# Side-chain changes in a nanobody against a DUF4258 protein

The target is a bacterial DUF4258 domain-containing protein.

Target sequence: MDIKQLQRLYNISDSNIKWAKHCFERMQERDISINDVESCLQTGEIIEDYPDDFPHPSCLIFGYTKKNKILHIVVGSNGDTIFFITAYYPNTDKFEMDLKTRKGR

Starting nanobody, numbered sequentially along the chain: EVQLVESGGGLVQPGGSLRLSCAASGFLFLLQDISWVRQAPGKGLEWIGRIDVIGDTDYNPSLKSLVTISRDNSKNTLYLQMNSLRAEDTATYYCARDAPYSDAPFDIWGQGTTVTVSS

Predicted complex (target, then binder):
């Protein structure tokens, strides 16, 4: 997936945006707002790409909240719609100090 | 391709312990919630619990003291540890992906592994 295309698709219309059922549950548990996810997408870069994911391609995006905290979001897309799958604040348990490189894959 | 394959089932005596494995293929496993579910013979599906992308777990309150879900990302594998097994724990055990794109609870299922608790 291309980060610029995702950003453009997000900005076209609210009808092109869907949220997975569990995404909101995770955001509430983690105190992540819709604005935080939007900021992460708009400032973000794709750090892992899954073109073979089912039923749609998906990716892991590294970006920043408006309060300048690092956020990871998982996004799927069918080309017309963005699906927000989950969001979390990364730590060094699973990622290197850059919070972009996954440990021990 | 994303694939889920359970293993580790078999015959175990009451009071025993067993660890089931769920091997996943593809990168999706690392970014998705995955649940353990069981079905006793002639019964409906019973959700056991789930683990998410960062290792947070949620459990069925009735099973919480008996089970532990964990993951090993180096092996793309989830585990279900079960303790103090009883005859009512006899079931086929499945791992299943919590559906990310629809209101259905699950969209990918393994074929299951059978656990029989009998003396």
């Amino acid at each position: 997936m291309d980060i610029k295309q995702l950003q453009r698709l997000y900005n076209i219309s609210d009808s092109n945006i869907k949220w997975a059922k569990h995404c909101f549950e995770r955001m509430q548990e983690r105190d992540i707002s819709i604005n935080d996810v939007e900021s992460c997408l708009q400032t973000g870069e794709i750090i892992e790409d899954y073109p073979d994911d089912f039923p749609h391609p998906s990716c892991l995006i590294f970006g920043y909240t408006k309060k300048n905290k690092i956020l990871h979001i998982v996004v799927g897309s069918n080309g017309d719609t963005i699906f927000f799958i989950t969001a979390y604040y990364p730590n060094t348990d699973k990622f290197e100090m850059d919070l972009k490189t996954r440990k021990g894959r | 391709e994303v694939q889920l394959v359970e293993s580790g089932g078999g015959l175990v005596q009451p009071g025993g312990s067993l660890r089931l494995s769920c091997a996943a293929s593809g990168f999706l496993f690392l970014l998705q919630d995955i649940s353990w579910v069981r079905q006793a013979p002639g019964k409906g599906l019973e959700w056991i619990g789930r683990i998410d992308v960062i290792g947070d777990t949620d459990y069925n309150p009735s099973l919480k003291s008996l089970v532990t879900i964990s993951r090993d990302n180096s092996k793309n594998t989830l585990y279900l540890q079960m303790n103090s097994l009883r005859a009512e724990d006899t079931a086929t055990y499945y791992c299943a992906r919590d559906a990310p794109y629809s209101d259905a609870p699950f969209d990918i299922w393994g074929q299951g592994t059978t656990v029989t608790v009998s003396s």

All structures and binding effects here come from computed models of the complex, not from measurements.

## Ile54Leu

Ile54, in the binder's CDR2 loop, rests against the target's Arg30 and Tyr88. Changing it to leucine is predicted to boost binding, and this mutant becomes the best design so far.

Leu54 keeps both partners, so its different branching may simply fit them better. Nearby, binder Asp56 loses a salt bridge to target Arg30, while binder Asp58 is no longer close to the like-charged target Glu29. These opposing shifts leave the cause uncertain.

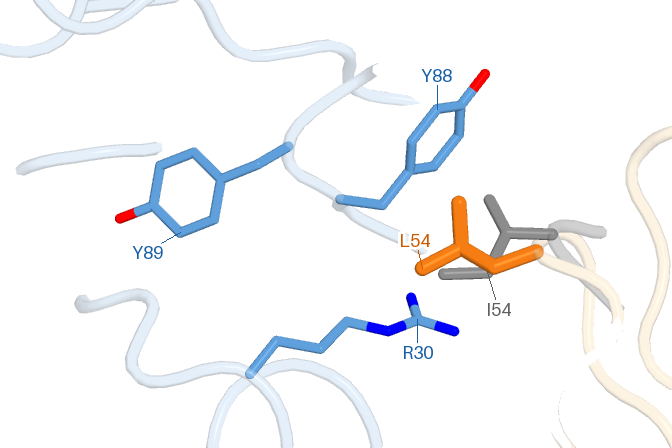
Ile54Leu, with the old side chain in gray, the new one in orange, and target Arg30, Tyr88 and Tyr89 in blue. Dashes in these pictures mark polar contacts in a single prediction; the text counts only contacts that most of the models share.

## Ser102Thr

The binder's Ser102, in CDR3, only grazes target Lys21. With threonine here, the mutant ranks about the same, and serine stays. Thr102 brushes target Ala20 and Lys21, probably too lightly for its extra methyl group to matter.

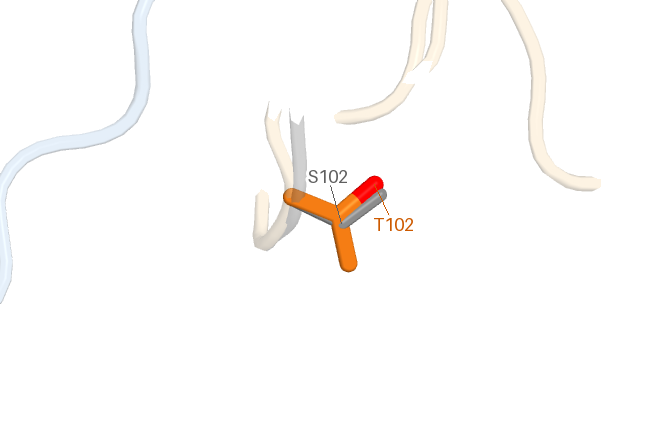
Ser102Thr, with no target residue near enough to be drawn.

## Tyr101Phe

Tyr101, in the binder's CDR3, nestles among target Pro55, His56, Gly76, Phe83 and Ile85. Phenylalanine keeps its ring and removes its hydroxyl. The mutant ranks far worse and is set aside.

The model cannot place this binder reliably, so there are no new contacts to interpret. The hydroxyl appears important, although no hydrogen bond from Tyr101 is seen that would explain why.

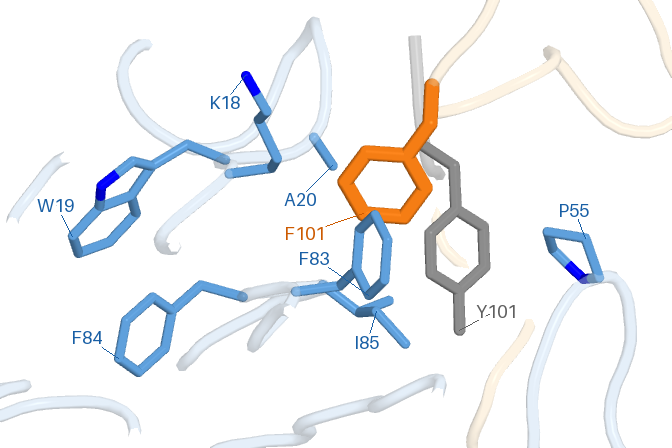
Tyr101Phe among target residues including Pro55, Phe83 and Ile85.

## Leu54Phe

This change puts an aromatic ring where binder Leu54 meets target Arg30 and Tyr88. It is predicted to diminish binding sharply, so leucine remains. No dependable pose emerges, but a site that accepts isoleucine and leucine may lack room for a broad, rigid ring.

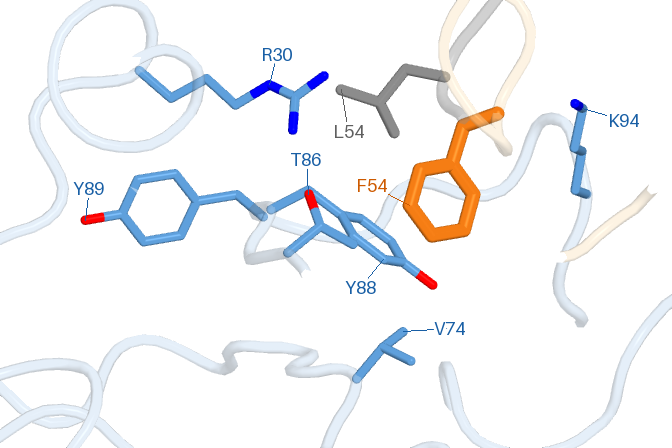
Leu54Phe with nearby target residues, including Arg30, Thr86 and Tyr88.

## Asp52Arg

Binder Asp52, in CDR2, forms a salt bridge with target Arg30 and lies near target Glu29. Reversing its charge with arginine gives a far worse ranking, and aspartate is retained.

The mutant's placement is uncertain. Arginine could in principle pair with Glu29, but losing the bridge and bringing a long, positive side chain toward Arg30 probably costs more.

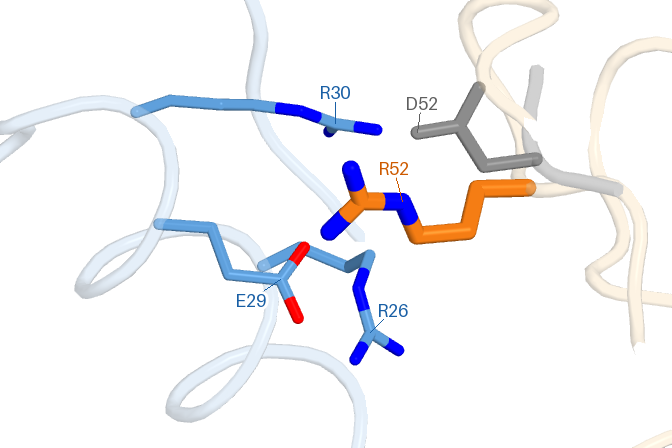
Asp52Arg laid onto the earlier design's pose, beside target Arg26, Glu29 and Arg30.

## Leu31Asn

In the binder's CDR1, Leu31 leans on target Tyr50 and Val74. Polar asparagine leaves predicted binding essentially unchanged and is not carried forward.

Asn31 keeps Val74 but loses Tyr50. Elsewhere, binder Val53 gains contact with target Thr86, and binder Ala99 makes a backbone hydrogen bond to target His22. However, binder Asp98 stops packing against His22, and binder Asp58 again approaches target Glu29. The gains and losses may cancel.

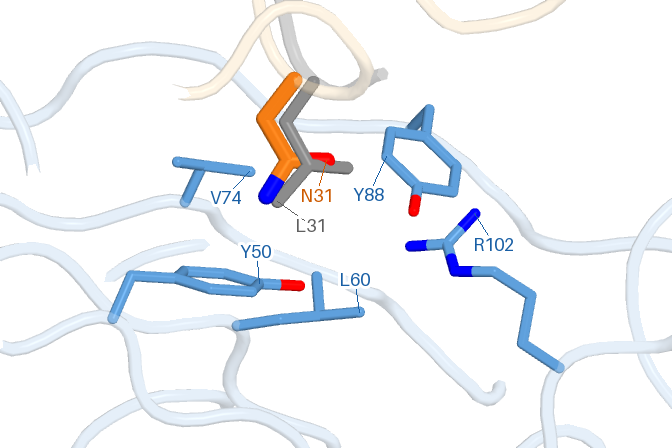
Leu31Asn with target residues including Tyr50, Leu60 and Val74.

## Ile108Trp

Ile108, at the end of the binder's CDR3, sits against target Phe54. Tryptophan here ranks far worse than the best design so far and is dropped. The model finds no convincing arrangement, perhaps because the bulky indole cannot fit where isoleucine meets the target's ring.

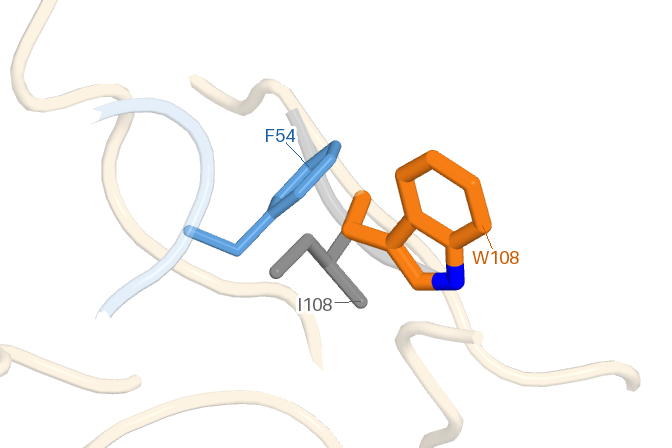
Ile108Trp beside target Phe54.

## Tyr101Leu

Leucine replaces the binder tyrosine that touches target Pro55, His56, Gly76, Phe83 and Ile85. Predicted binding is greatly diminished, and Tyr101 stays. The pose is too uncertain to read, but together with the phenylalanine result, this suggests that hydrophobic character alone is insufficient here.

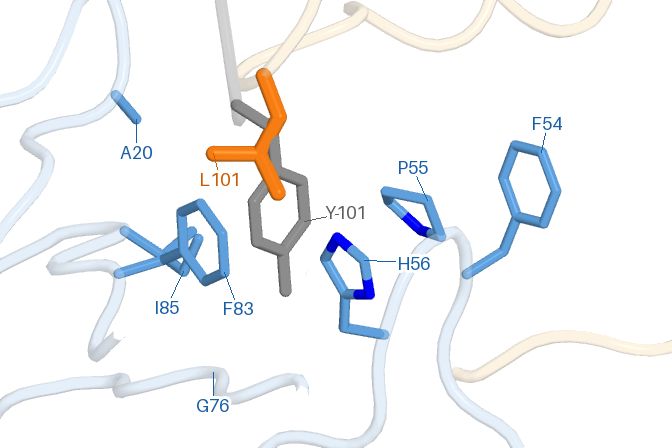
Tyr101Leu with target residues including Pro55, His56, Phe83 and Ile85.

## Leu54Arg

Here the binder's Leu54, which contacts target Arg30 and Tyr88, becomes arginine. The mutant ranks far worse and is discarded. It has no trustworthy pose, though repulsion from Arg30 is a plausible cause. Like phenylalanine, arginine may also be too large for the site.

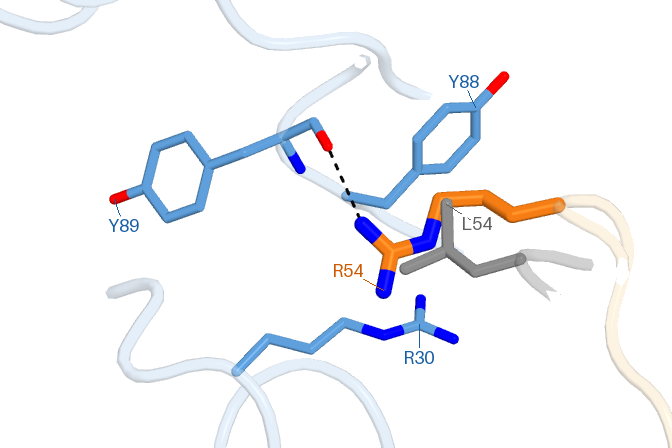
Leu54Arg beside target Arg30, Tyr88 and Tyr89.

## Gly26Tyr

Binder Gly26, in CDR1, makes only glancing contact with target Asp52 and Phe54. The tyrosine mutant ranks level with the best design so far, so glycine is kept.

Tyr26 finds no consistent partner. Binder Gln32 gains packing against target Ile85, and binder Arg97 forms a salt bridge with target Asp53. Meanwhile, binder Leu28 loses its contact with target Tyr50 and its backbone hydrogen bond to Asp53. The change seems to redistribute contacts without a net benefit.

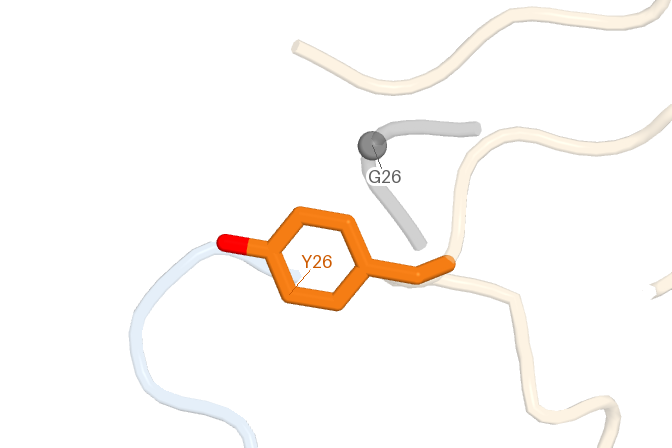
Gly26Tyr, with the old binder laid onto the new pose and no target residue near enough to be drawn.

## Tyr101Val

This change puts a short, branched valine where binder Tyr101 meets target Pro55, His56, Gly76, Phe83 and Ile85. It is predicted to diminish binding severely and is not kept. The binder cannot be positioned with confidence, and valine is probably too short to span this patch.

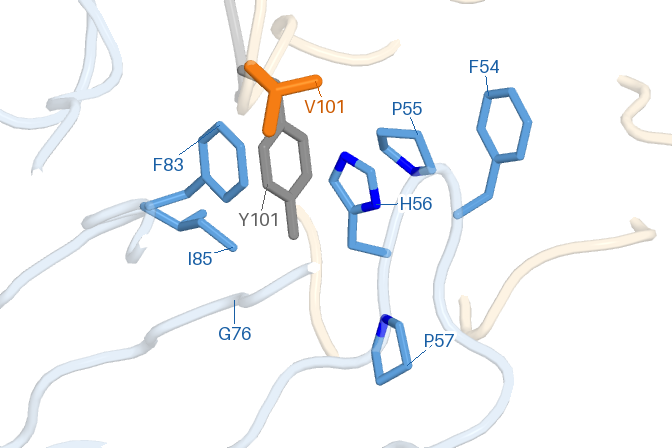
Tyr101Val with target residues including Pro55, His56, Gly76 and Phe83.

## Gln32Tyr

Gln32, in the binder's CDR1, scarcely reaches target Asp53. With tyrosine in its place, the mutant ranks better and becomes the best design so far, carrying both Tyr32 and Leu54.

Tyr32 hydrogen-bonds to Asp53 and packs against both Asp53 and target Ile85. Its pairing of a broad ring with a polar tip likely suits this mixed surface, outweighing the loss of packing between binder Asp98 and target His22.

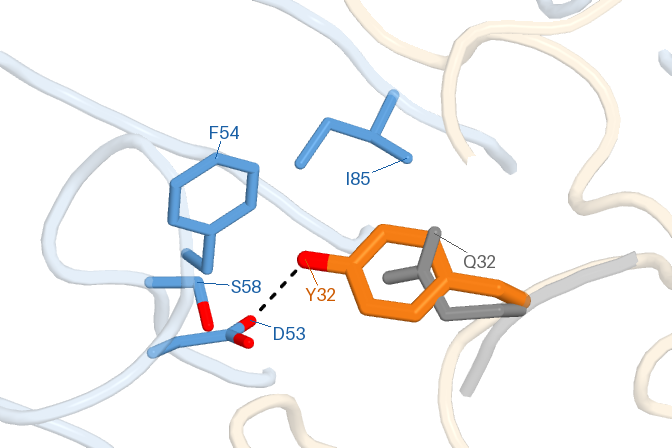
Gln32Tyr with target Asp53, Phe54, Ser58 and Ile85.

## Tyr101Leu alongside Tyr32

With Tyr32 in place, the binder's Tyr101 still contacts target Pro55, His56, Gly76, Phe83 and Ile85. Changing it to leucine again ranks far worse, and tyrosine remains.

This time the contacts can be read: Leu101 holds only Pro55 and Phe83. Binder Asp33 also loses its hydrogen bond and packing with target His22, and binder Asp103 loses its hydrogen bond to the backbone of target Lys21. Although binder Leu54 regains contact with target Arg30, the losses suggest that Tyr101 both fills its site and steadies neighboring interactions.

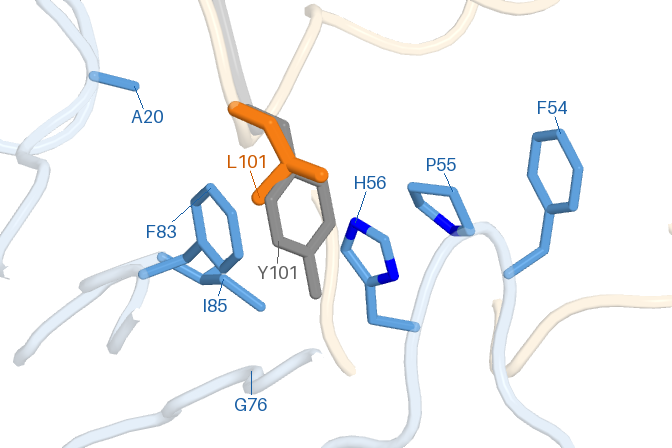
Tyr101Leu amid target residues including Pro55, His56, Gly76 and Phe83.

## Tyr101Phe alongside Tyr32

Phenylalanine now replaces binder Tyr101 in the Tyr32 design, facing the same target patch around Pro55 and Phe83. Once more, predicted binding diminishes steeply, and the change is dropped. No reliable pose results, so the apparent need for the hydroxyl persists without a structural explanation.

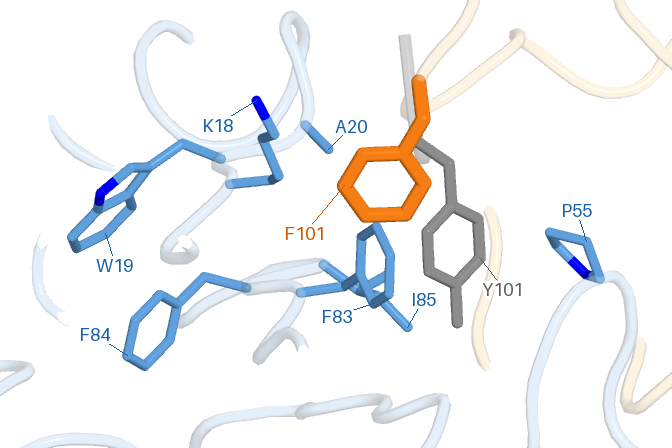
Tyr101Phe with target residues including Trp19, Pro55, Phe83 and Ile85.

## Arg50Trp

The binder's Arg50, in CDR2, lies close to another positive charge, target Arg26. Replacing it with uncharged tryptophan is predicted to diminish binding, so arginine stays.

Trp50 packs against Arg26 and removes the like-charge pairing, so the contacts do not explain the result. One possibility is that Arg50 helps organize the binder's own loops.

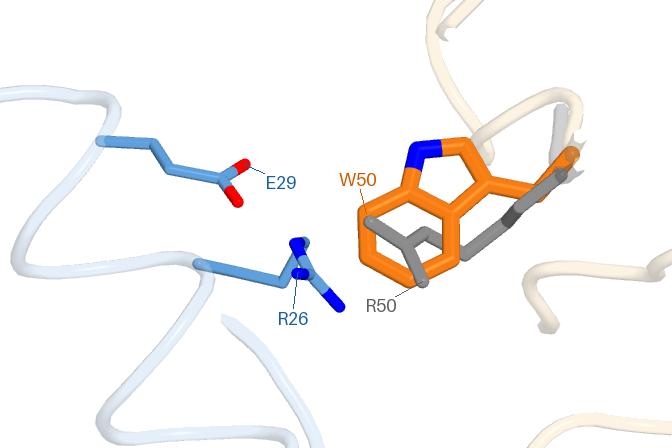
Arg50Trp beside target Arg26 and Glu29.

## Leu28Thr

Binder Leu28, in CDR1, lies against target Tyr50 and Asp53 and makes a backbone hydrogen bond to Asp53. Threonine here is predicted to boost binding, and the change is kept.

Thr28 preserves those contacts and adds a side-chain hydrogen bond to Asp53. Its hydroxyl probably gives the carboxylate a partner that leucine's side chain cannot offer.

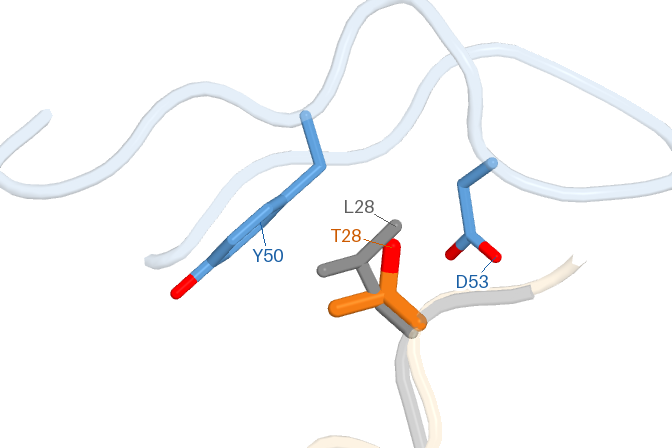
Leu28Thr beside target Tyr50 and Asp53.

## Leu28Thr, Gln32Tyr and Ile54Leu together

The best design overall combines these changes. It ranks far better than the starting nanobody, and its interface is predicted with confidence.

Final sequence: EVQLVESGGGLVQPGGSLRLSCAASGFTFLLYDISWVRQAPGKGLEWIGRIDVLGDTDYNPSLKSLVTISRDNSKNTLYLQMNSLRAEDTATYYCARDAPYSDAPFDIWGQGTTVTVSS

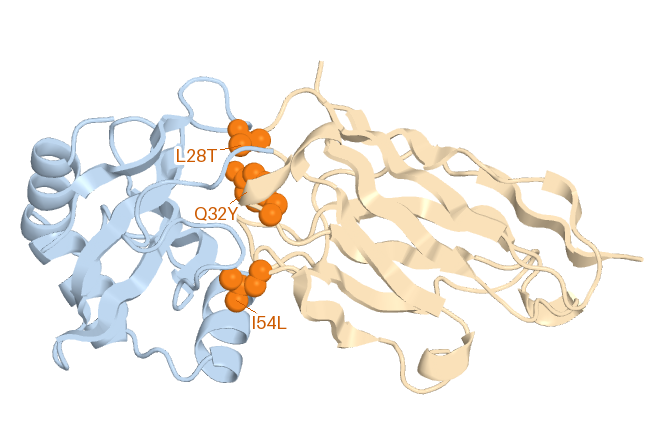
The whole final complex, with the target in pale blue, the binder in pale orange, and the side chains changed by Leu28Thr, Gln32Tyr and Ile54Leu as orange spheres.

## What this target wants from a binder

The predictions favor tyrosine at binder position 101, covering target Pro55, His56, Gly76, Phe83 and Ile85. Phenylalanine, leucine and valine all rank far worse. Around target Asp53, they favor side chains that both pack and donate a hydrogen bond, as the binder's Thr28 and Tyr32 do.

Medium-sized aliphatic side chains are preferred at binder position 54, where leucine meets target Tyr88, and at 108, where isoleucine meets target Phe54. Acidic residues complement the target's helical arginines: binder Asp52 pairs with Arg30, and binder Asp33, whose contribution is untested, pairs with Arg26.

The models argue against large aromatics at binder positions 50, 54 and 108, and against arginine at 52 or 54, near target Arg30. Binder positions 26, 31 and 102 tolerate the changes tried without benefiting. Overall, the predictions favor preserving the binder's Tyr101 and Asp52, keeping its aliphatic contacts compact, and supplying hydroxyl partners for the target's Asp53.